Side-chain changes in a minibinder modelled against glycogenin glucosyltransferase

The starting design was an 85-residue helical minibinder that rested its third and fourth helices, and the loop joining them, against a protostome glycogenin glucosyltransferase. All structures and binding outcomes described here were computed, and none was measured.

Target sequence: MSEAWVTLATHDGYAQGALVLAHSLRAVNTSKKLHCMLTKQVSPSLRAELESQFDAVTYVDVLDSNDQENLSLINRPDLGVTFTKLHCWRLTQYQKAVFLDADTLVLQNADELFERPEFSAAADIGWPDCFNSGVFVYVPSIETYRRLLQFAITHGSFDGGDQGLLNEFFAGWRDLPAIHRLPFIYNMTAGSFYSYAAAYKR

Starting binder sequence: DDLQKALKALSKALQKAQESEDKESVEKLVASLSSARKKFKDDDEDFSIFLQMLEIAYDIYKTSKNFQVFIYALKKFLSSFRRYQ

A model of the two together, with the target as the first chain:
């Protein structure tokens, strides 16, 4: 089984970001697969480009109509984007994956992340007791997907975002061994141009 | 000074290419990008990250048929750089 970088493009803005991200990963000679999850809100021409630049694509706006957890989400529109990202746990063809928000830019080879255990993430710059959900190491699992989905339905996301949800689900992350805490360079935003290795933009 | 002039020219060319998308505007943008890349390589190791960003944009131009992705990339990279000048 292989390992993959996974990203999500829910519309054309994120699709453009995902293409830039793919180019950055190729430029640093990653040995890992590139997998893009996308929705049909992405225009056909950008979908075709994603299919050509990524090793695989998955459409995530097609729900299994027999999955009772998915049916429960019909009445929870407040979970929209959060629900879509959780599909990354369904990619069980990979023994381990690293999720990257589509607006992430990889400037140095970061394949070492695949040696880290689930769940590994970097502390949020503005709230260090929480992790940033823009970069995380995980193990795809249908069981974890269902637990996350059930958790989202019963607890909601306090802020309507995936970061709040994942931080509550993985609340013990900050007490795990240090290998689970990624260096801040994996969480750099457009806050500092001179803070380098895996800088990403907003 | 010469570096700042190159970045300013690149920003102006990007704006015009976004507004018109015609062949001449694209060719001017690519020329400005090539000039900016040379200035960083020749004169200024302190901007190595911005140079990497410009190389990614140039790769997109050379390999992608989608002009919008190229323009998106340059817009994002220039915005990040100018915020910290």
């Amino acid at each position: 089984m292989s390992e993959a970088w996974v990203t999500l493009a829910t519309h054309d803005g994120y699709a453009q970001g995902a293409l830039v991200l793919a180019h950055s990963l190729r430029a640093v000679n990653t040995s890992k697969k590139l997998h893009c999850m996308l929705t049909k809100q992405v225009s056909p021409s950008l979908r075709a480009e994603l299919e050509s630049q990524f090793d695989a694509v998955t459409y995530v706006d097609v729900l299994d109509s027999n999955d009772q957890e998915n049916l429960s989400l019909i009445n929870r529109p407040d979970l929209g984007v959060t629900f879509t990202k959780l599909h990354c746990w369904r990619l069980t063809q990979y023994q381990k994956a690293v999720f990257l928000d589509a607006d992430t830019l990889v400037l140095q080879n970061a394949d070492e992340l695949f040696e880290r255990p689930e769940f590994s993430a970097a502390a949020d710059i503005g709230w260090p007791d929480c992790f940033n959900s823009g970069v995380f190491v995980y193990v795809p699992s249908i069981e974890t997907y269902r637990r996350l989905l059930q958790f989202a339905i019963t607890h909601g996301s306090f802020d309507g975002g995936d970061q709040g949800l994942l931080n509550e689900f993985f609340a013990g992350w900050r007490d795990l061994p240090a290998i689970h805490r990624l260096p801040f360079i994996y969480n750099m935003t457009a806050g500092s141009f001179y803070s380098y290795a895996a800088a990403y933009k907003r | 000074d010469d570096l700042q002039k190159a970045l300013k020219a690149l920003s102006k060319a990007l704006q015009k290419a976004q507004e018109s998308e015609d062949k001449e505007s694209v060719e001017k943008l690519v020329a400005s990008l090539s000039s900016a890349r040379k200035k960083f390589k020749d004169d200024d190791e302190d901007f190595s990250i911005f140079l990497q960003m410009l190389e990614i944009a140039y790769d997109i131009y050379k390999t992608s048929k989608n002009f919008q992705v190229f323009i998106y990339a340059l817009k994002k990279f220039l915005s990040s750089f100018r915020r910290y000048q």

From binder helix 3, Ile49 lay against target Tyr196, Met53 against Leu105, Ile56 against Ser24, and Ile60 against Val20 and His23, while Gln52 hydrogen-bonded to the backbone of target Leu107. Asn66 in the binder's loop bonded to target Glu49. From helix 4, Val69 met target Leu19, Tyr72 covered Gln16, Gly17 and Val20, and Phe77 touched Val20 and Leu105. Each candidate was made from and compared with the parent, meaning the best design up to that point. All changes were in the binder.

The predicted effect of Ser48→Thr/Lys76→Phe on binding, judged against the starting design, was an improvement. Position 48 in helix 3 had no lasting contact with either side chain. Lys76 in helix 4 had also lacked one, but Phe76 settled against target Leu105 and Thr189, a patch plausibly better suited to an aromatic ring than to a charge. The binder shifted, bringing Ala73 onto target Val20 and Arg83 into a hydrogen bond with the Gly191 backbone, while Phe77 left Leu105. The phenylalanine was the likelier contributor, although it was not tested alone. This candidate became the parent.

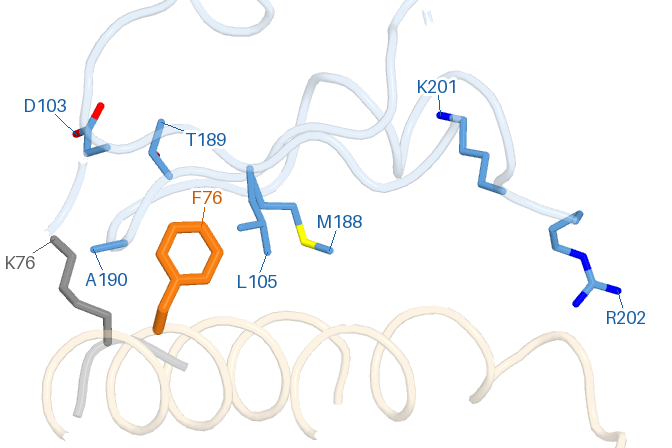
Lys76→Phe near target Leu105, Thr189 and Ala190, with the old side chain in gray, the new one in orange and target residues in blue. Dashes in these pictures mark polar contacts in a single prediction; the text counts only contacts that most of the models share.

The Tyr58→Lys/Gln68→Ser changes increased the binder's predicted affinity. Position 58 in helix 3 stayed out of the interface. Early in helix 4, Gln68 had only grazed target Gln16, whereas Ser68 hydrogen-bonded to it through both side chain and backbone, perhaps because the shorter residue allowed a closer approach. Binder Phe77 now rested on target Val20 and Leu105, although Ile49 lost contact with Leu107 and Arg83 with Gly191. Both changes were carried forward.

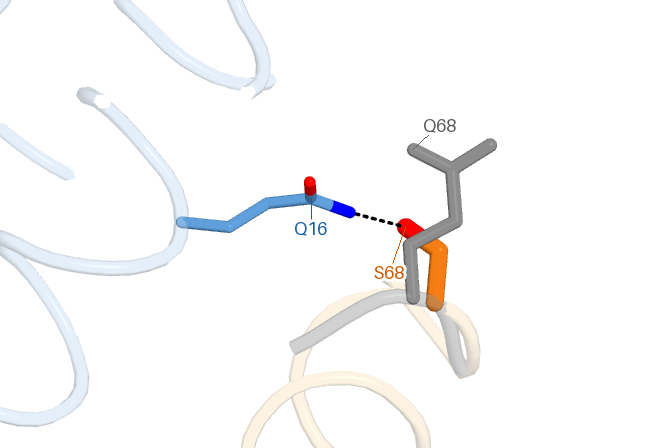
Gln68→Ser beside target Gln16.

Introducing Asp46→Lys/Ser64→Lys brought a large decline in predicted binding, and no reliable pose was found. In the parent, Asp46 of helix 3 had lain at the margin of target Lys201, and Ser64 in the loop had hydrogen-bonded to target Glu49. One new lysine may have been repelled by Lys201, and the other may have been too long to replace the serine, despite the acidic partner. The parent was kept.

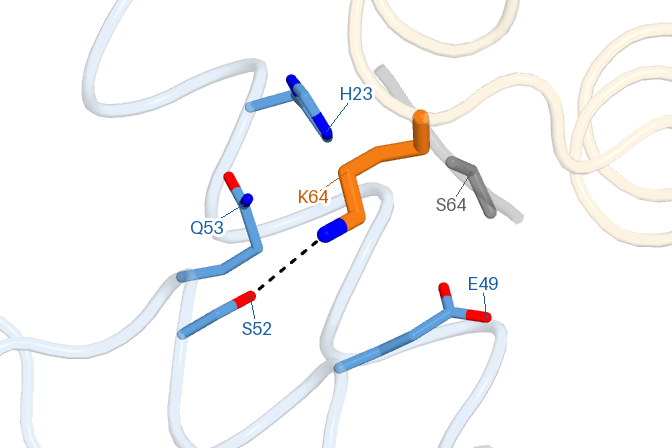
Ser64→Lys near target His23, Glu49 and Gln53.

With Glu45→Gln/Phe77→Leu/Phe81→Asn/Arg83→Met, the binder was predicted to hold the target far more loosely and could not be placed with confidence. Glu45 of helix 3 had leaned on target Lys201. In helix 4, Phe77 had covered target Val20 and Leu105, and Phe81 and Arg83 had both met Tyr194. Removing two aromatic rings and a complementary charge probably weakened several patches at once, and the candidate was dropped.

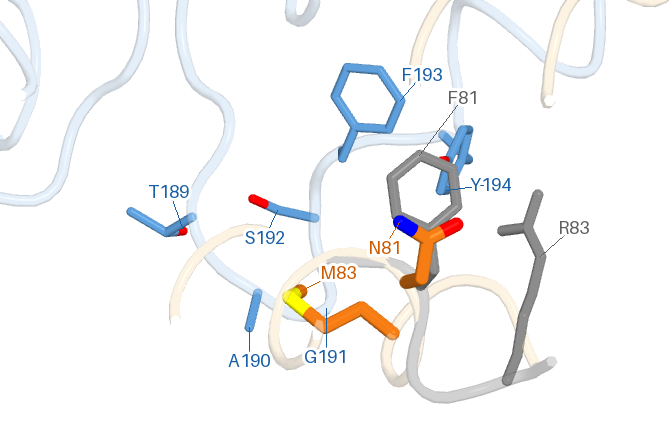
Arg83→Met and Phe81→Asn near target Phe193 and Tyr194, with the candidate overlaid on the parent's pose.

Against the parent, the Ser68→Asp/Phe77→His candidate was a much weaker binder in the calculation, with no dependable pose. Aspartate lacks the hydroxyl with which Ser68 had bonded to target Gln16, and histidine put a polar ring where Phe77 had met the nonpolar target residues Val20 and Leu105. Either mismatch could have been responsible, and neither change was retained.

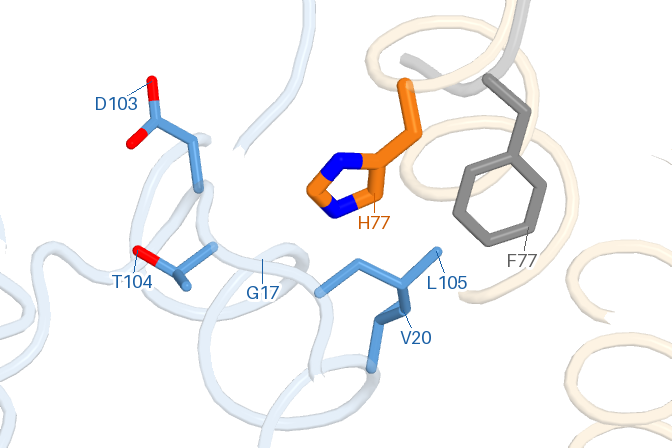
Phe77→His near target Val20, Asp103 and Leu105.

For Ile56→Val/Thr63→Ile/Lys65→Ile/Ser79→Arg, computed binding fell steeply and the pose became uncertain. In helix 3, Ile56 had rested on target Ser24 and Thr63 had hydrogen-bonded to His23. The backbone of loop residue Lys65 had bonded to target Glu49, and Ser79 in helix 4 had just reached Ala190. Loss of the threonine hydroxyl was one plausible cause, along with reduced packing at 56 or crowding at 79. The parent stood.

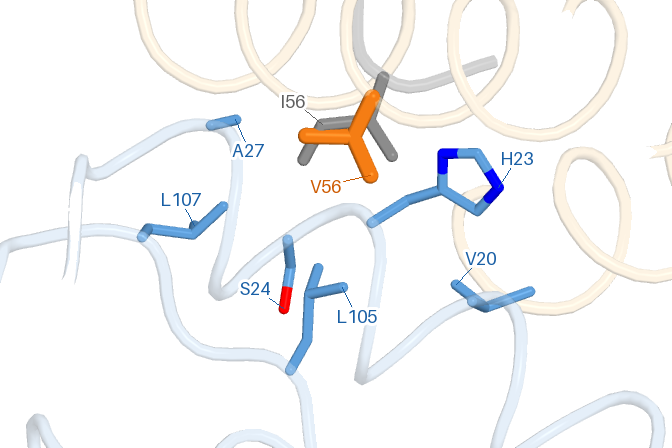
Ile56→Val near target Val20, His23 and Ser24, with the candidate superposed on the parent's pose.

The modelled effect of Glu45→Lys/Thr63→Asn was a reduction in binding. Unlike Glu45, Lys45 made no consistent contact with target Lys201, as might be expected of like charges. Asn63 only brushed target His23 and Gln53, so a polar side chain alone did not reproduce the threonine's hydrogen bond. Binder Gln52 also stopped packing against target Leu107, and Ser68 lost its backbone bond to Gln16. The changes were discarded.

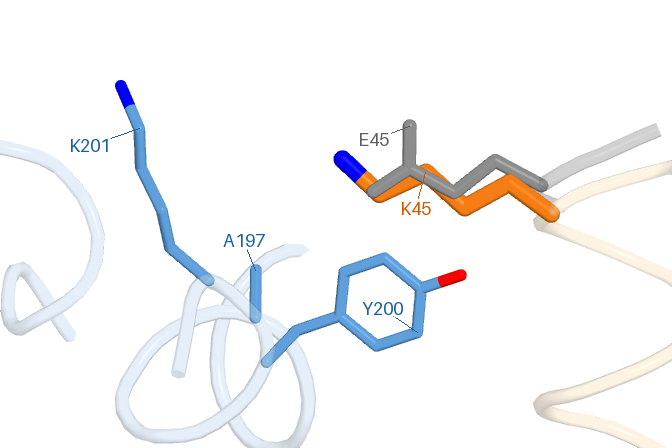
Glu45→Lys near target Ala197, Tyr200 and Lys201.

The Lys65→Gln/Phe81→Ile changes greatly decreased predicted affinity. Gln65 did not keep the loop's backbone bond to target Glu49, and Ile81 scarcely reached Tyr194, against which the larger ring had rested. Binder Ser64 also lost target Glu49, Asn66 lost Leu46 and Met53 lost Leu107. Although Lys65 had bonded through its backbone, its charge may have helped hold the loop near the glutamate. The parent was unchanged.

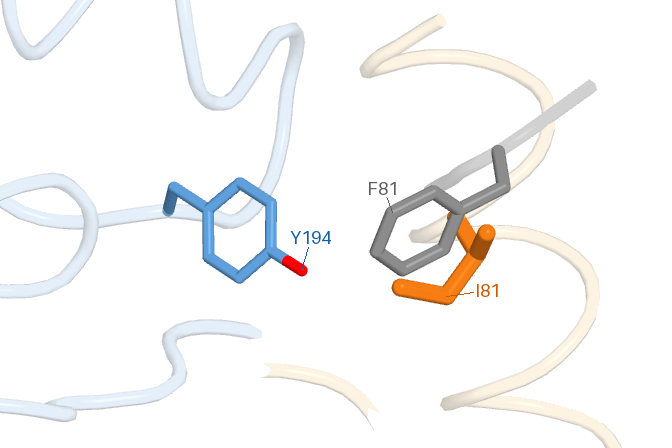
Phe81→Ile beside target Tyr194.

Introducing Glu45→Ser/Asp46→Glu led to a decline in computed binding. The short, neutral Ser45 of the binder gave up the contact with target Lys201, and Glu46 made only a glancing contact with Tyr194. Farther away, binder Lys65 lost its bond to target Glu49 and Asn66 moved off Leu46. A longer acid at 46 apparently did not make up for the one removed at 45, and the pair was rejected.

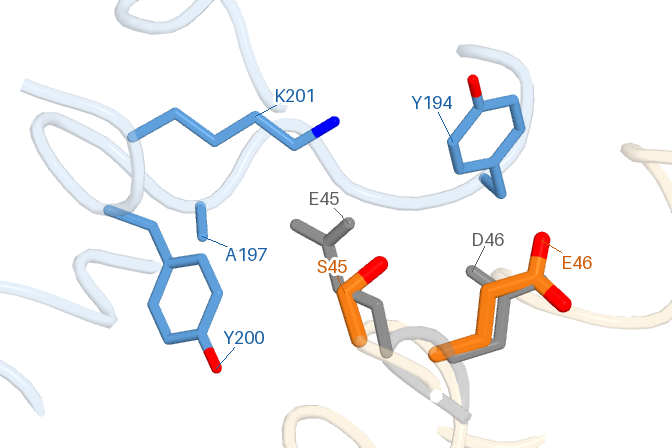
Glu45→Ser and Asp46→Glu near target Tyr194 and Lys201.

With Asp44→Asn/Tyr72→Phe/Ser79→Asp/Arg82→Thr, the binder was expected to bind more loosely. Neutralizing Asp44, in the loop before helix 3, removed a salt bridge with target Lys201. Phe72 kept the tyrosine's contacts with target Gln16, Gly17 and Val20, while positions 79 and 82 lost faint contacts with Ala190 and Gly191. Binder Ser64 and Lys65 both released target Glu49, and Met53 left Leu107. The lost salt bridge offered a more direct explanation than the missing tyrosine hydroxyl. None of these changes was kept.

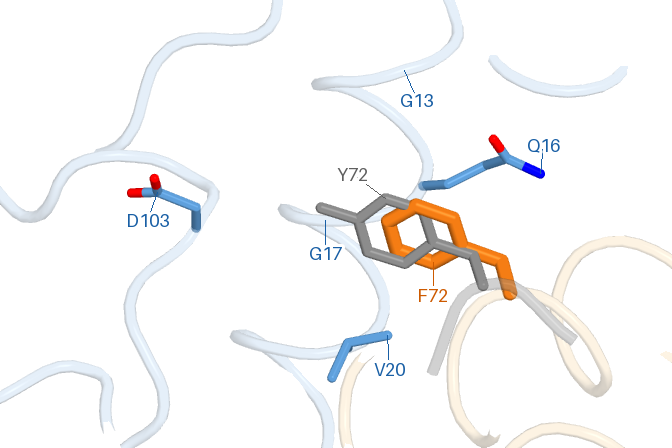
Tyr72→Phe near target Gln16, Gly17 and Val20.

Compared with the parent, the Asp44→Tyr/Ser64→His/Ser68→Asn/Tyr72→Ser candidate was predicted to bind much more weakly and had no credible pose. It removed the acid paired with target Lys201 and enlarged the two serines that had bonded to target Glu49 and Gln16. It also took away the ring over target Gly17, where the absence of a side chain leaves room for a broad, flat partner. These possible costs could not be separated, and the candidate was set aside.

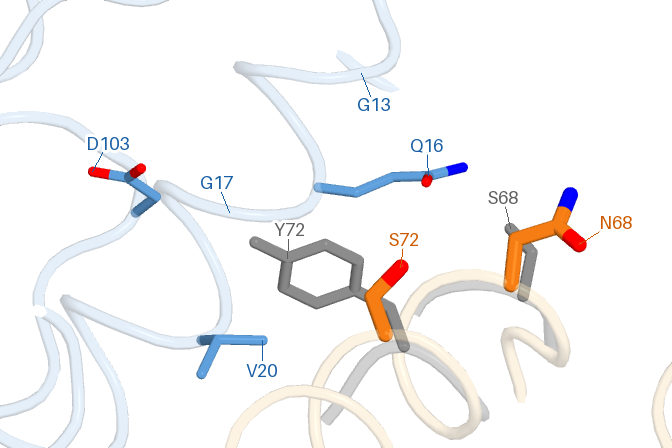
Tyr72→Ser and Ser68→Asn near target Gln16, Gly17 and Val20.

For Asp59→Thr/Ile60→Gln/Val69→Tyr/Tyr84→Arg, predicted binding dropped sharply and the binder had no well-defined placement. Asp59 had been marginal to target His23, and Tyr84 had made no persistent contact. The more suspect changes were therefore the polar glutamine where Ile60 had met target Val20 and His23, and the bulky tyrosine where Val69 had fitted against Leu19. The parent was retained.

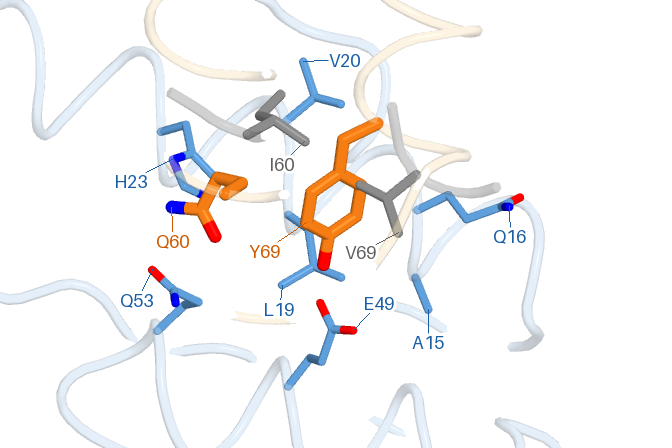
Val69→Tyr and Ile60→Gln near target Leu19, Val20 and His23, with the candidate laid over the parent's pose.

The computed effect of Asp46→His/Ile60→Ala was a large reduction in binding, again without a trustworthy pose. Histidine removed a negative charge near target Lys201, and alanine was probably too small to fill the space that Ile60 had occupied against target Val20 and His23. Neither change was carried forward.

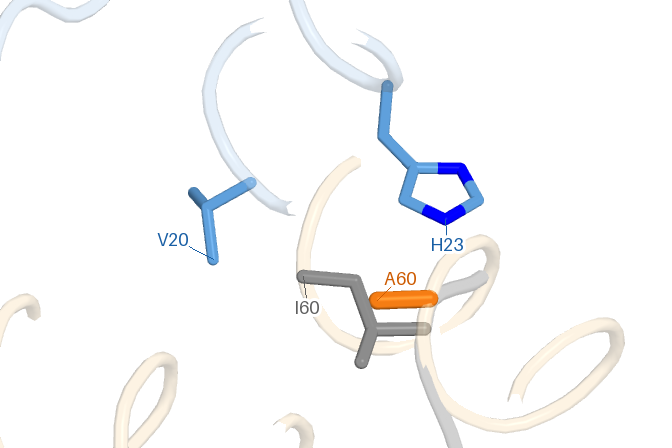
Ile60→Ala beside target Val20 and His23.

The Glu21→Asn/Ile49→Pro/Gln52→Lys/Ile60→Val changes increased modelled affinity. Loop position 21 remained away from the target. In helix 3, Pro49 kept the isoleucine's contact with target Phe193, and Lys52 preserved both the packing against Leu107 and the hydrogen bond to its backbone. Val60 retained target His23 but not Val20, suggesting that a smaller branched residue sufficed. Binder Asn66 gained packing and a backbone-directed hydrogen bond at target Ser45, and Ser68 traded its backbone bond to Gln16 for packing. Binder Met53 left target Leu105, and Phe77 left Val20. These mixed shifts did not clearly explain the gain or single out any change. The candidate became the parent.

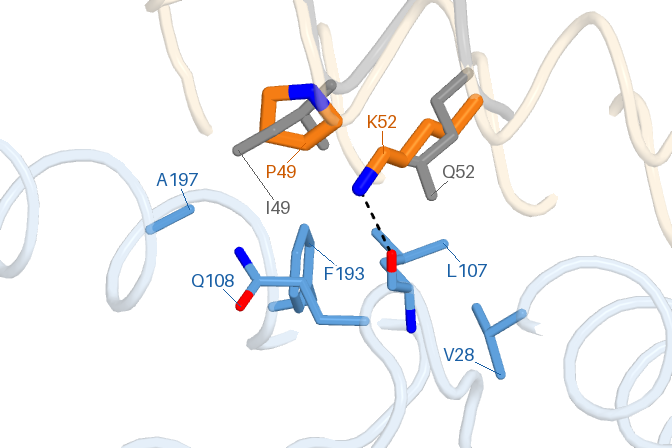
Ile49→Pro and Gln52→Lys near target Leu107, Gln108 and Phe193.

Introducing Lys52→Leu/Ile56→Trp produced a severe decline in predicted binding and left the pose unresolved. A leucine side chain cannot donate a hydrogen bond to the backbone of target Leu107, as both glutamine and lysine can. Tryptophan was probably too large for the place Ile56 had held against target Ser24. Both changes were rejected.

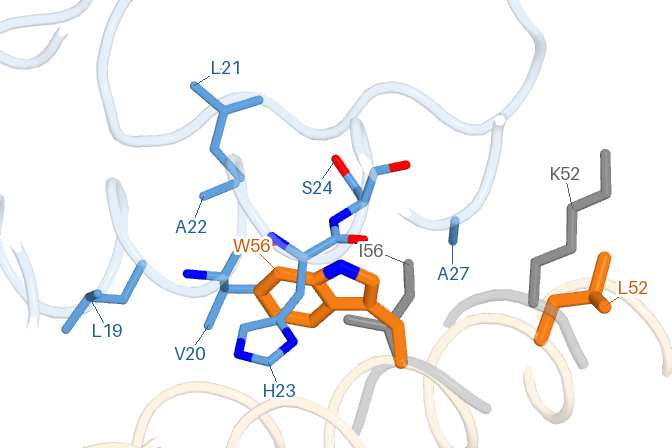
Ile56→Trp and Lys52→Leu with target Val20, His23, Ser24 and Ala27, the candidate superposed on the parent's pose.

With Ser35→Glu/Lys41→Arg/Leu51→Ile/Arg83→Ala, the binder was predicted to hold the target about as well as the parent did. The first three positions, in helix 2, the following loop and helix 3, had no stable target contact before or after. Ala83 kept only a trace of the arginine's contact with target Tyr194, while binder Pro49 gained one with Ala197. Arg83 thus appeared dispensable in this setting, but the parent was kept.

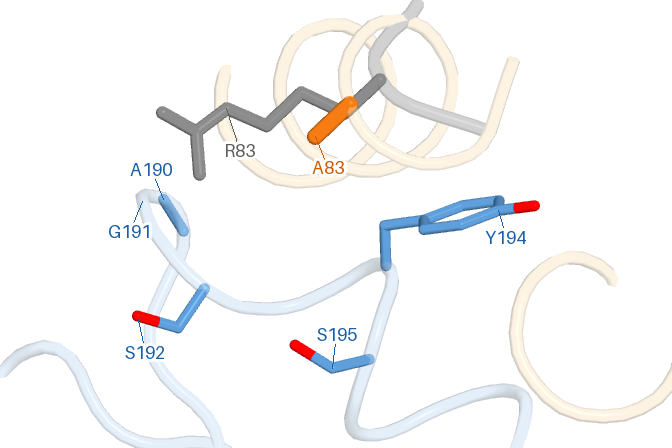
Arg83→Ala near target Gly191 and Tyr194.

Against the parent, the Met53→Phe/Asn66→Thr candidate bound more weakly in the model. Phe53 in helix 3 stayed on target Phe193 and exchanged Leu107 for Leu105. Thr66 kept target Leu46 and Glu49 but lost all contact with Ser45, perhaps because it lacked the reach and bonding capacity of the asparagine amide. Binder Phe76 gained target Asp103, but Ser68 and Val69 no longer packed against Gln16, and Ala73 left Val20. The changes were not adopted.

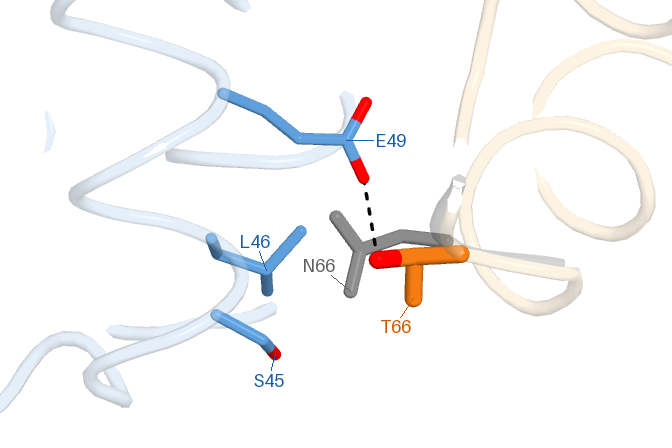
Asn66→Thr near target Ser45, Leu46 and Glu49.

The best design overall carried Glu21→Asn/Ser48→Thr/Ile49→Pro/Gln52→Lys/Tyr58→Lys/Ile60→Val/Gln68→Ser/Lys76→Phe. It was predicted to bind far better than the starting design, and its interface was modelled with confidence.

Final binder sequence: DDLQKALKALSKALQKAQESNDKESVEKLVASLSSARKKFKDDDEDFTPFLKMLEIAKDVYKTSKNFSVFIYALKFFLSSFRRYQ

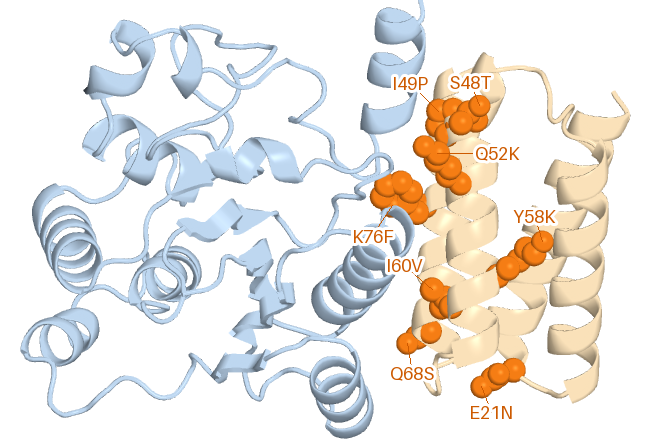
The final complex, with the target in pale blue, the binder in pale orange and side chains that differ from the start as orange spheres.

Because changes were always made in groups, the preferences at single positions remain inferences. The predictions favored a nonpolar core, with binder Phe76 on target Leu105, Thr189 and Ala190, an aromatic ring at 72 over Gly17 and Val20, and Pro49 and Met53 on Phe193. Medium-sized branched side chains suited binder positions 56, 60 and 69, facing target Ser24, His23 and Leu19. Around this core, the predictions favored a hydrogen-bond donor at 52 for the target Leu107 backbone, a serine at 68 for Gln16, and the Ser64, Lys65 and Asn66 loop for target Glu49 and Ser45.

The predictions also favored keeping Thr63, Phe77, Phe81 and the acids at 44 to 46 near target Lys201, although these were not among the main contacts of the final model. Features to avoid, on the same evidence, were positive charge near target Lys201, larger residues at binder positions 56, 64, 68 and 69, a polar or very small residue at 60, and loss of the ring at 72.